Scientist: How does a small protein grip a surface where greasy and aromatic side chains lie among charges and exposed backbone? It has to cover the former without leaving the latter short of partners.

The target is the winged helix of elongation factor SelB from Anaeroglobus geminatus: MSDGACKEEGSLIAAASFTVKFNEKQTALRKKIEETVLKSGYTPVKKAEFYSLDQEAEGVVEALCGSSFVQLTPEYVISGEYFNKAVQAIHDYIREHGRMALGDFRDITDSSRKSSMLILEYADSLDITRRVENYRVLGSYWNRQQ

The starting design is a 68-residue minibinder: GNPPSYGQNLFLTFPFKKRLFKQLEELLKQFPSAIVKENKKYKWINIAVKAEEKEEAYRKIVELLASQ

Here is the predicted structure of the unmutated complex.
Amino acid sequence: MSDGACKEEGSLIAAASFTVKFNEKQTALRKKIEETVLKSGYTPVKKAEFYSLDQEAEGVVEALCGSSFVQLTPEYVISGEYFNKAVQAIHDYIREHGRMALGDFRDITDSSRKSSMLILEYADSLDITRRVENYRVLGSYWNRQQ
Amino acid sequence: GNPPSYGQNLFLTFPFKKRLFKQLEELLKQFPSAIVKENKKYKWINIAVKAEEKEEAYRKIVELLASQ
Repeated sequence: MSDGACKEEGSLIAAASFTVKFNEKQTALRKKIEETVLKSGYTPVKKAEFYSLDQEAEGVVEALCGSSFVQLTPEYVISGEYFNKAVQAIHDYIREHGRMALGDFRDITDSSRKSSMLILEYADSLDITRRVENYRVLGSYWNRQQ
Repeated sequence: GNPPSYGQNLFLTFPFKKRLFKQLEELLKQFPSAIVKENKKYKWINIAVKAEEKEEAYRKIVELLASQ
């Protein structure tokens, strides 16, 4: 589930428009979750890692998707800051070199193969990148920029 | 300290529903930077909106979802 938007019926949709407000406990929980994901950098974090912290953790994680977090898969989130950095790095690299292999992205981010695949597959799904054989080029996302 | 996410692009994901997808496509035409895509692997709607347009786009998306 993502912030302000319901990924499944009955989640945080109404809270996104009028009632998105964290009480003291939720605020402390939010900050802890945000810090953990930010410190993980380019390594995506499983959402379920947080669920044992508190019974409200799942709701907090979902509220953060689309603001502090980008949800790469049903299981994994990444810091929005780091995903935006990845998008810029992808653009700059492909503009300079014409294409980007998975290994190039791993070197840029100093991340594992799995982390890089999770990020790049999400980028593919938004046409930020387009996969061609064993490399990627810029997708149509860049044609729609202001 | 952690930098704020102010000025960053908006990336949203919703469960795929055909009616919602068509509504989001139509709604977001007014935003030149917007991408609205079906992800068939996860049965999602994926949306990207550039930072300049994200606040108004987000508000309109929330209004649309509230009307469901």

Colleague: All the structures and outcomes here are computed, not measured. The binder lays its strands across the site, with Phe11 against the target's Val70, Phe83, Leu126 and Ile128. Each variant is compared with the reference, the best design so far, which is initially the starting one.

Scientist: What happens with p.Thr13Leu, p.Pro15Leu and p.Leu65Thr?

Colleague: That variant ranks far worse, and no reliable complex emerges. In the reference, binder Thr13 grazes the target's Gln71 and Tyr122, while strand residue Pro15 and helix residue Leu65 have no lasting target contact. The fold may be disturbed, but the edits can't be judged separately.

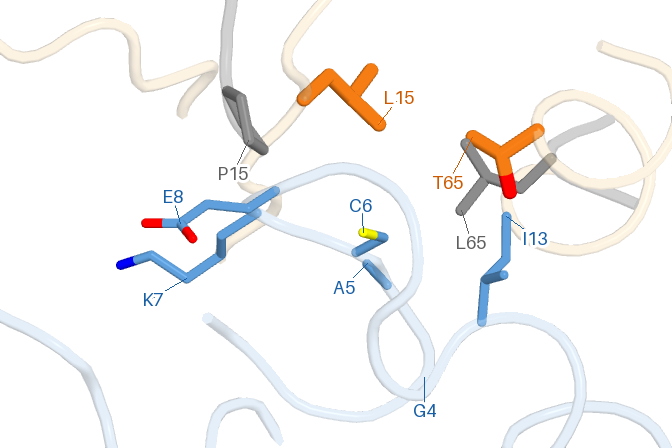
Binder edits p.Leu65Thr and p.Pro15Leu, overlaid on the reference pose near target Cys6, Lys7 and Ile13, with old side chains gray, new ones orange and target residues blue. The close-ups each come from a single predicted structure, whose polar contacts are dashed; the text follows the consensus of the predictions, so the two can differ.

Scientist: And p.Pro32Gln, in a loop?

Colleague: It ranks about the same. The proline brushes target Arg144; the glutamine rests against target Gln145, and binder Ala34 gains a backbone hydrogen bond to Arg144. These contacts bring no clear advantage, so the reference stays.

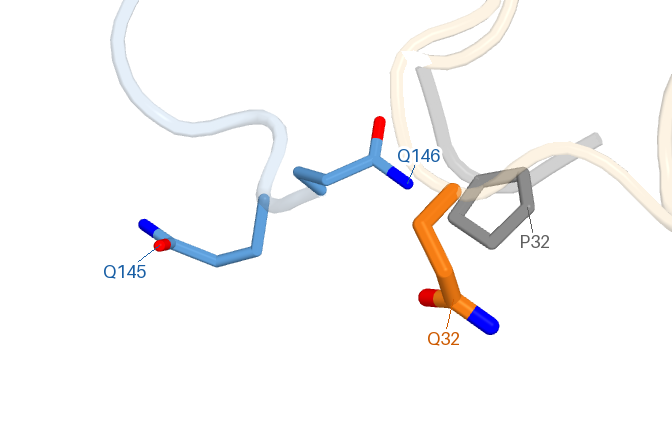
Binder edit p.Pro32Gln with target Gln145 and Gln146.

Scientist: What about reversing a charge in the second helix, with p.Glu53Arg?

Colleague: The modelled interaction gets weaker. Neither side chain touches the target consistently, and binder Ala34 and Lys50 actually gain hydrogen bonds to target Arg144. The contacts don't explain the decline.

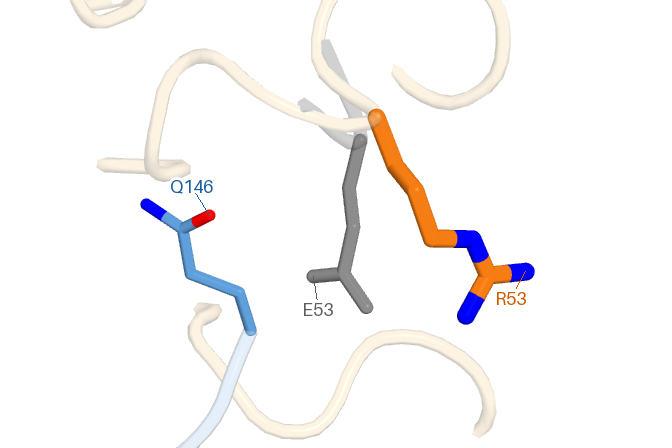
Binder edit p.Glu53Arg with target Gln146.

Scientist: How do p.Ser5Leu, p.Phe11Lys and p.Ser33Asn fare together?

Colleague: They are predicted to impair binding severely, leaving no trustworthy pose. The binder's loop serines have little or no target contact, whereas Phe11 fills the hydrophobic patch. Burying a lysine's charge there should be costly, which makes it my suspect, though it isn't tested alone.

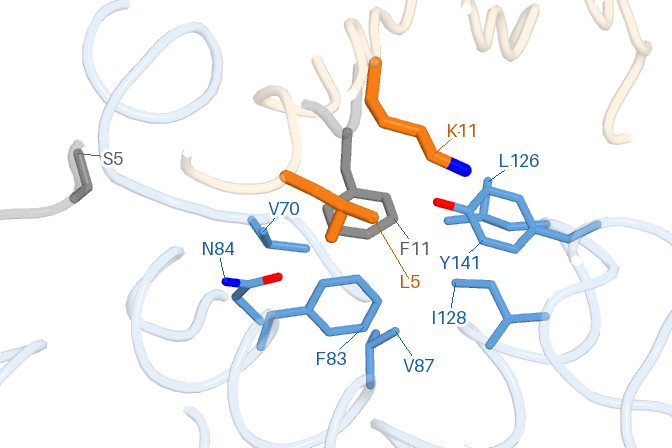
Binder edits p.Phe11Lys and p.Ser5Leu with target Val70, Phe83, Leu126 and Ile128.

Scientist: Take p.Leu10Ser, p.Lys37Ile and p.Glu52Ala.

Colleague: This variant underperforms badly in silico, with no dependable placement. In the reference, binder Leu10 skims target Gly66, Glu52 leans on target Gln146, and Lys37, in the second strand, forms a salt bridge with target Asp127. Isoleucine cannot pair with that carboxylate, which may account for part of the loss.

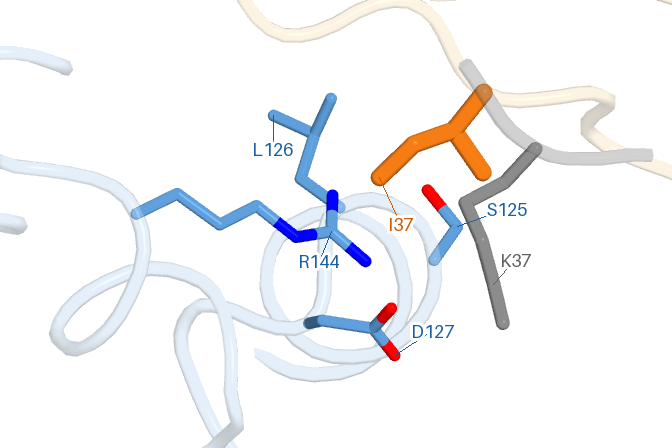
Binder edit p.Lys37Ile with target Ser125, Leu126, Asp127 and Arg144.

Scientist: What of p.Ser33Gln, p.Ala34Trp and p.Glu52His?

Colleague: They rank far worse, and the complex is too uncertain to read. The original binder residues sit by the target's C-terminal end, around Arg144 and Gln146. Tryptophan might overcrowd the loop, but either accompanying edit could matter too.

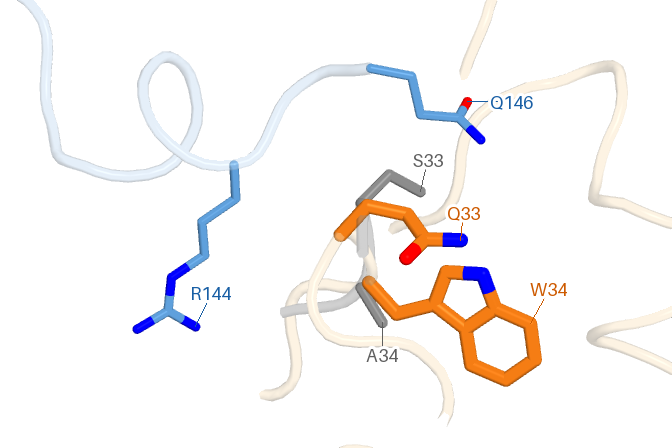
Binder edits p.Ser33Gln and p.Ala34Trp, overlaid on the reference pose beside target Arg144 and Gln146.

Scientist: Does p.Ala66Leu, late in the second helix, change anything?

Colleague: Predicted binding is essentially unchanged. Leucine just reaches the target's Ala15 and Thr19, which alanine does not, and binder Ala34 again bonds to target Arg144. Such glancing contact probably buries too little surface to count, and the starting design remains the reference.

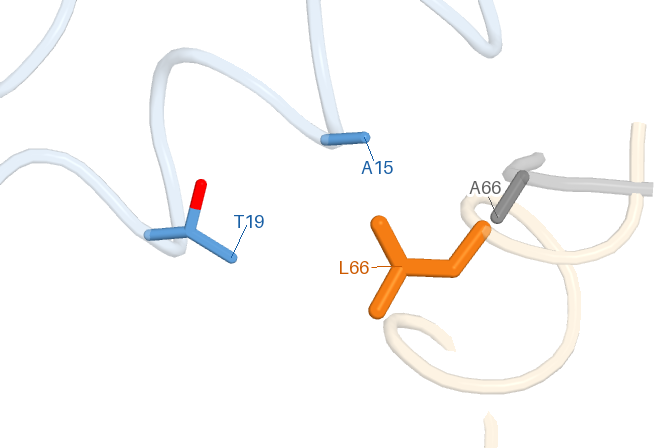
Binder edit p.Ala66Leu with target Ala15 and Thr19.

Scientist: Suppose the ring in the first strand gains a hydroxyl, with p.Phe11Tyr.

Colleague: It ranks level with the reference. Tyrosine keeps the target's Val70, Phe83 and Leu126 but loses Ile128. The pose shifts, binder Asn9 gives up its hydrogen bonds to target Asn84, and binder Asn46 leaves target Leu126. The patch seems to accept either ring, with no reward for the hydroxyl.

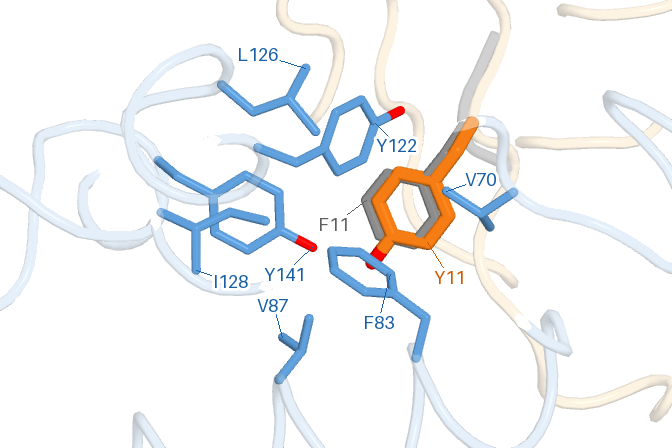
Binder edit p.Phe11Tyr with target Val70, Phe83, Leu126 and Ile128.

Scientist: And p.Ala34Ile by itself?

Colleague: It outperforms the starting design in silico and becomes the reference. Isoleucine, like alanine, only brushes target Arg144, but binder Lys50 gains a hydrogen bond to the backbone of target Tyr141. The benefit may be indirect, through how the loop settles.

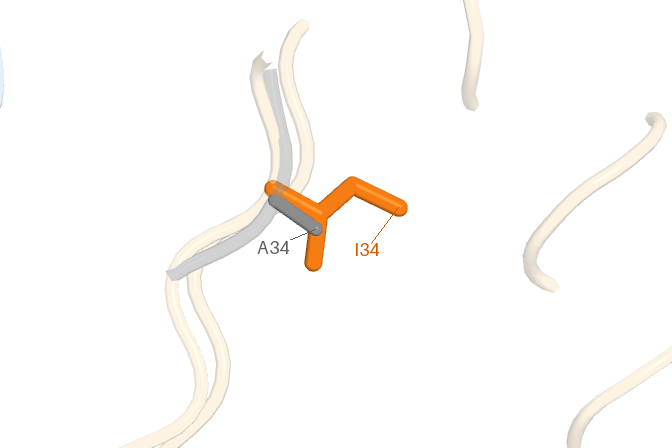
Binder edit p.Ala34Ile, with no target residue near enough to draw.

Scientist: With Ile34 in place, what does p.Tyr42His do?

Colleague: It is predicted to weaken binding. This loop tyrosine covers the target's Thr73 and Pro74, while histidine keeps only Pro74, and binder Lys37 stops packing against target Asp127. The smaller, more polar ring probably makes a poorer cover.

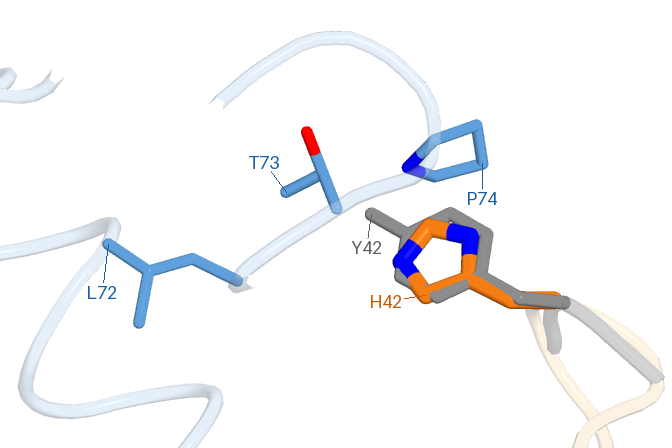
Binder edit p.Tyr42His with target Leu72, Thr73 and Pro74.

Scientist: How about p.Pro4Ser, near the binder's N-terminus?

Colleague: The ranking hardly moves. Neither residue has a steady partner on the target. Binder Ser33 gains a backbone hydrogen bond to target Arg144 while Lys50 loses its bond to target Tyr141, perhaps an even trade. Proline stays.

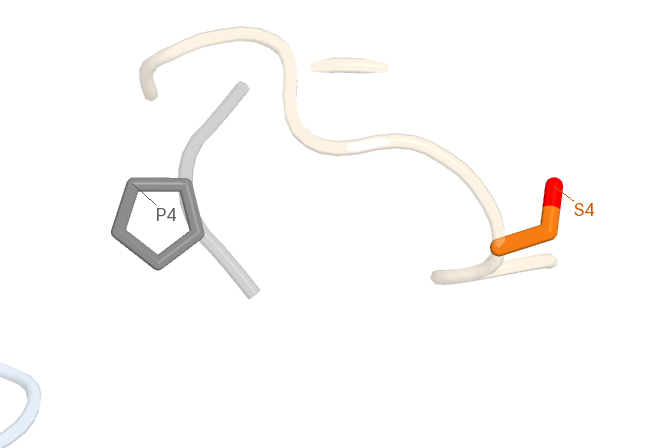
Binder edit p.Pro4Ser, with the earlier binder overlaid on the new pose and no target residue near enough to draw.

Scientist: Then p.Ile35Val, trimming a carbon from the second strand?

Colleague: The modelled interaction is about as strong as before. Isoleucine spans the target's Leu126, Tyr141 and Arg144; valine no longer reaches Leu126. Binder Asn9, Phe11 and Lys50 also shed contacts, so the contacts alone would suggest a decline. Valine is tolerated but not adopted.

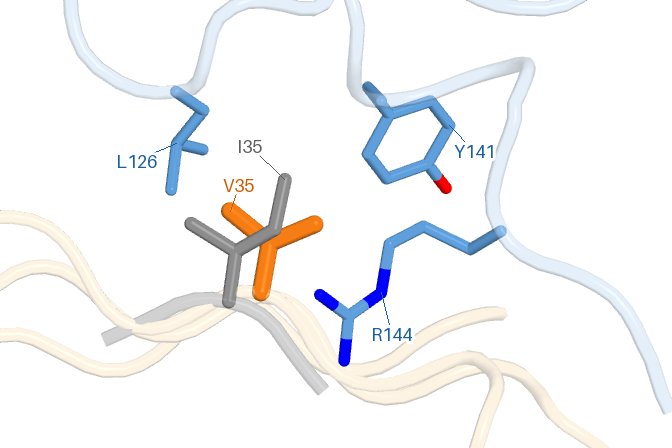
Binder edit p.Ile35Val with target Leu126, Tyr141 and Arg144.

Scientist: What comes of p.Pro3Asn, p.Pro15Asn and p.Tyr42Gln?

Colleague: They rank far below the reference and yield no credible pose. Neither binder proline has a steady target contact, though both constrain the backbone. Removing the ring from target Thr73 and Pro74 plausibly hurts, given the histidine result, but the proline edits may contribute.

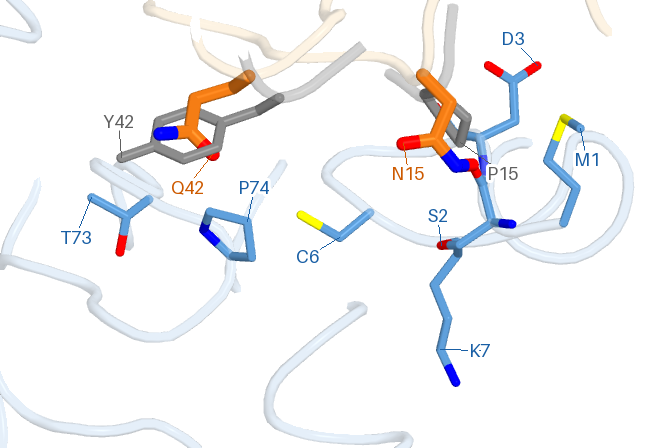
Binder edits p.Pro15Asn and p.Tyr42Gln with target Cys6, Lys7, Thr73 and Pro74.

Scientist: And p.Pro15Ile alone?

Colleague: It underperforms in silico, despite a faint new contact with target Ser11. Every variant that replaces this binder proline falls behind, so I infer that it helps shape the first strand, although the contacts don't show how.

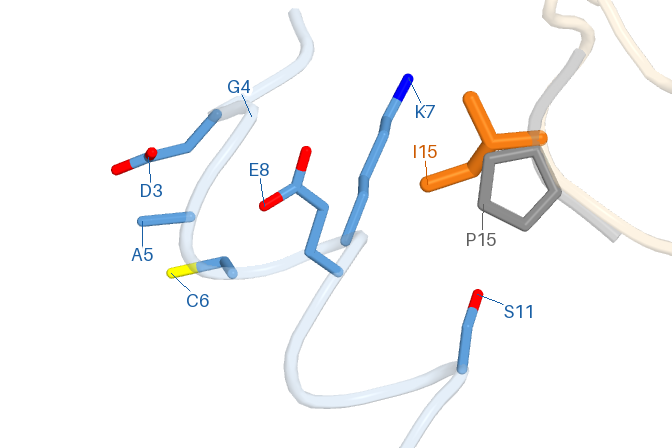
Binder edit p.Pro15Ile with target Cys6, Lys7, Glu8 and Ser11.

Scientist: Consider p.Gln8Tyr, p.Trp44Phe and p.Lys54Ser.

Colleague: Together they tie, more or less, with the reference. At binder loop position 8, packing on target Asn84 fades to a graze, and position 54 stays clear of the target. In the third strand, phenylalanine keeps tryptophan's contacts with target Thr73 and Pro74 but not Gln71 and Leu72.

The pose shifts: binder Thr13 and Lys50 hydrogen-bond to the backbones of target Gln71 and Arg144, respectively, and Phe11 reaches target Val87, while Asn9 loses a bond to target Tyr141. Gains and losses may cancel, and the edits aren't kept.

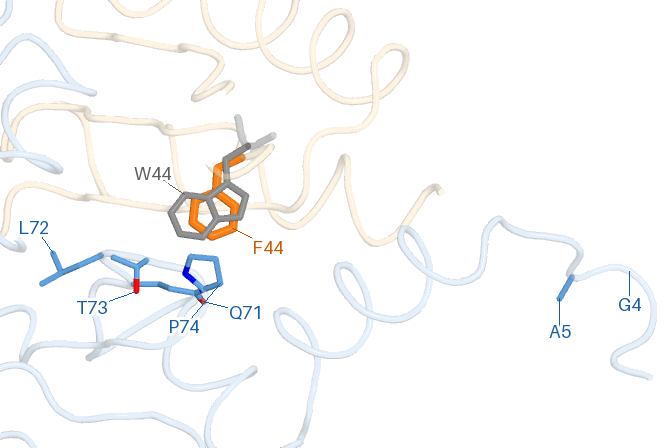
Binder edit p.Trp44Phe with target Gln71, Leu72, Thr73 and Pro74.

Scientist: Where do p.Lys37Gln, p.Ile47Leu and p.Gln68Asn land?

Colleague: The modelled interaction gets much weaker, with no convincing arrangement of the chains. Binder Ile47 only skims target Leu126, and terminal Gln68 has no steady partner. Neutral glutamine at 37 cannot form the salt bridge to target Asp127. Both variants lacking that lysine do badly, which is suggestive, but both carry other edits.

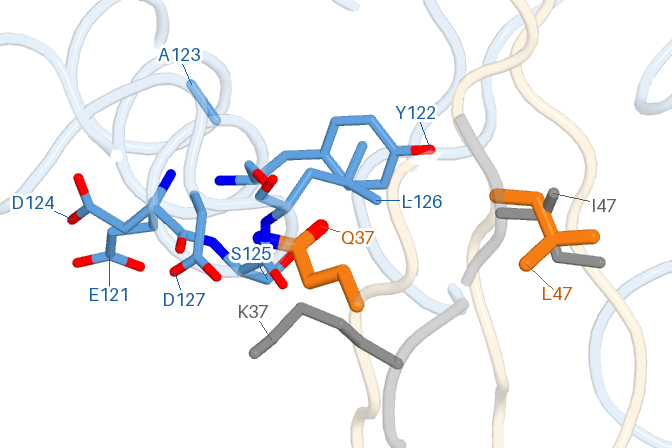
Binder edits p.Lys37Gln and p.Ile47Leu, overlaid on the reference pose near target Ser125, Leu126 and Asp127.

Scientist: What about p.Gln8Met, p.Trp44Met and p.Lys50Gln?

Colleague: This set is predicted to strengthen binding, and it becomes the reference. Binder Met8 packs on target Glu81 as well as Asn84. Met44 keeps target Thr73 and Pro74 while releasing Gln71 and Leu72. Loop residue Gln50 hydrogen-bonds to target Tyr141, replacing lysine's packing and its bond to that residue's backbone.

In the shifted pose, binder Thr13 bonds to the backbone of target Gln71 and Asn39 meets target Ser125, though Asn9, Phe11 and Lys37 lose some contact. Thr13's bond appears with both smaller residues at 44, so removing tryptophan may let the strand approach. Still, no single edit can take the credit.

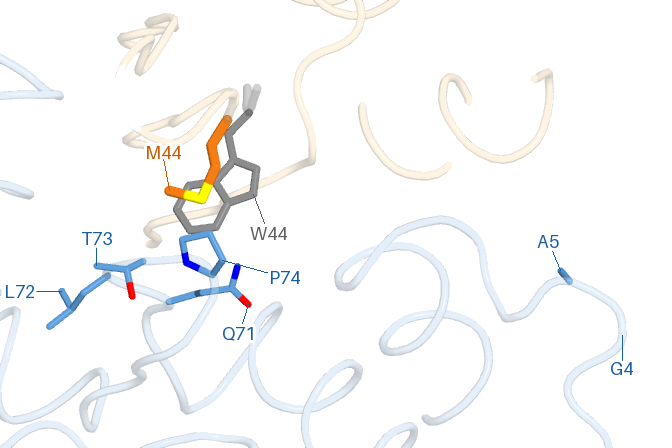
Binder edit p.Trp44Met with target Gln71, Leu72, Thr73 and Pro74.

Scientist: On that background, what does the reversion p.Ile34Ala do?

Colleague: It ranks better and takes over as the reference. Where isoleucine grazes target Arg144, alanine bonds to it through its own backbone. The pose moves again: binder Phe11 regains target Ile128, Thr13 hydrogen-bonds to target Tyr122, and Gln50 switches to the backbone of target Tyr141, while Asn39 leaves target Ser125.

Since the opposite edit helps earlier, the preferred size at 34 apparently depends on the rest of the binder. The Arg144 bond alone is an unlikely explanation, because it also appears in variants that gain nothing.

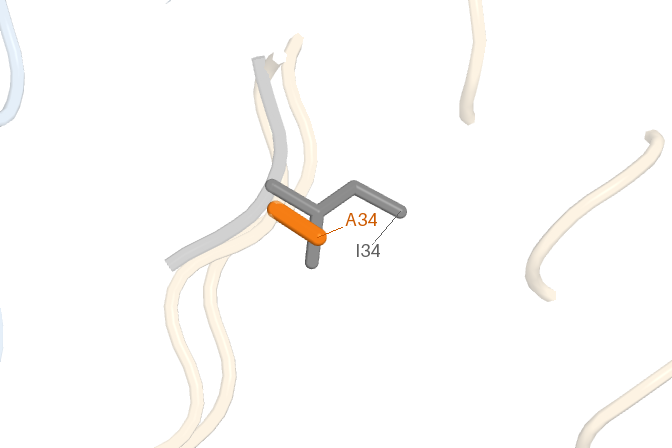
Binder edit p.Ile34Ala, with no target residue near enough to draw.

Scientist: And p.Tyr58Leu, p.Val62Ile and p.Leu65Glu, along the second helix?

Colleague: Predicted binding stays much as it is. Binder Leu58 packs on target Phe18 as tyrosine does, while Ile62 only grazes that ring, which valine rests against. Glu65 meets target Leu12 instead of brushing Ala14 and Ala15. With a shift in pose, binder Met8 gains target Gly80 and Thr13 loses its bond to target Tyr122. This helix face seems accommodating, but the reference stands.

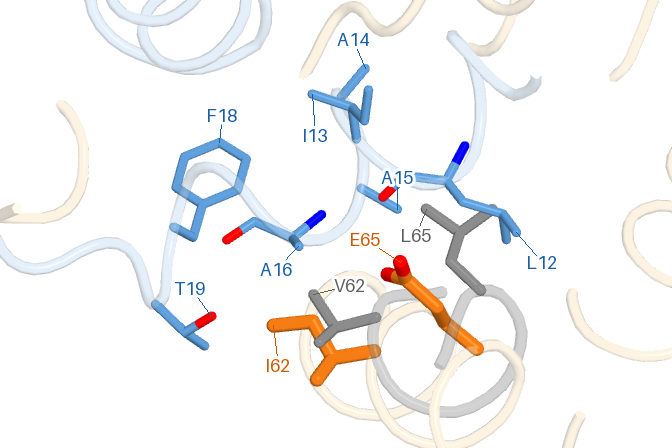
Binder edits p.Leu65Glu and p.Val62Ile with target Leu12, Ala14, Ala15 and Phe18.

Scientist: Which design comes out best overall?

Colleague: The one that differs from the start by p.Gln8Met, p.Trp44Met and p.Lys50Gln. It ranks far better than the starting design, and its interface is predicted with confidence.

Its sequence is: GNPPSYGMNLFLTFPFKKRLFKQLEELLKQFPSAIVKENKKYKMINIAVQAEEKEEAYRKIVELLASQ

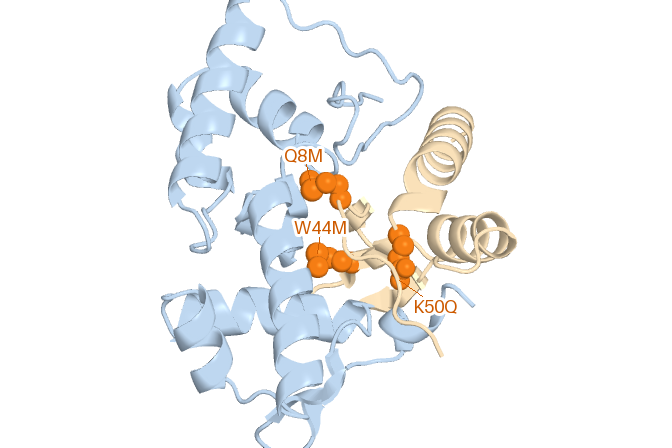
The final complex, with the target pale blue, the binder pale orange and the side chains that differ from the start as orange spheres.

Scientist: So what does this target want from a binder?

Colleague: The predictions favor a hydrophobic center: an aromatic ring at binder position 11 against target Val70, Phe83, Tyr122, Leu126 and Ile128, with a branched aliphatic residue at 35 and Ala48 beside target Tyr141. Binder Tyr42 covers target Thr73 and Pro74, and nonpolar surfaces at 58 and 62 meet target Phe18.

Around that center they favor matched polar partners. Binder Lys37 and Lys41 pair with target Asp127 and Glu121, while binder Asn9, Thr13 and Asn46 hydrogen-bond to target Asn84, Gln71 and Ser125, respectively. Met8, Met44 and Gln50 are favored as a set, and with them a small residue at 34.

They argue against replacing binder Pro15, putting histidine at 42 or placing arginine at 53. Less certainly, because these edits come in groups, they disfavor a charge at 11, tryptophan at 34 and losing the positive charge at 37.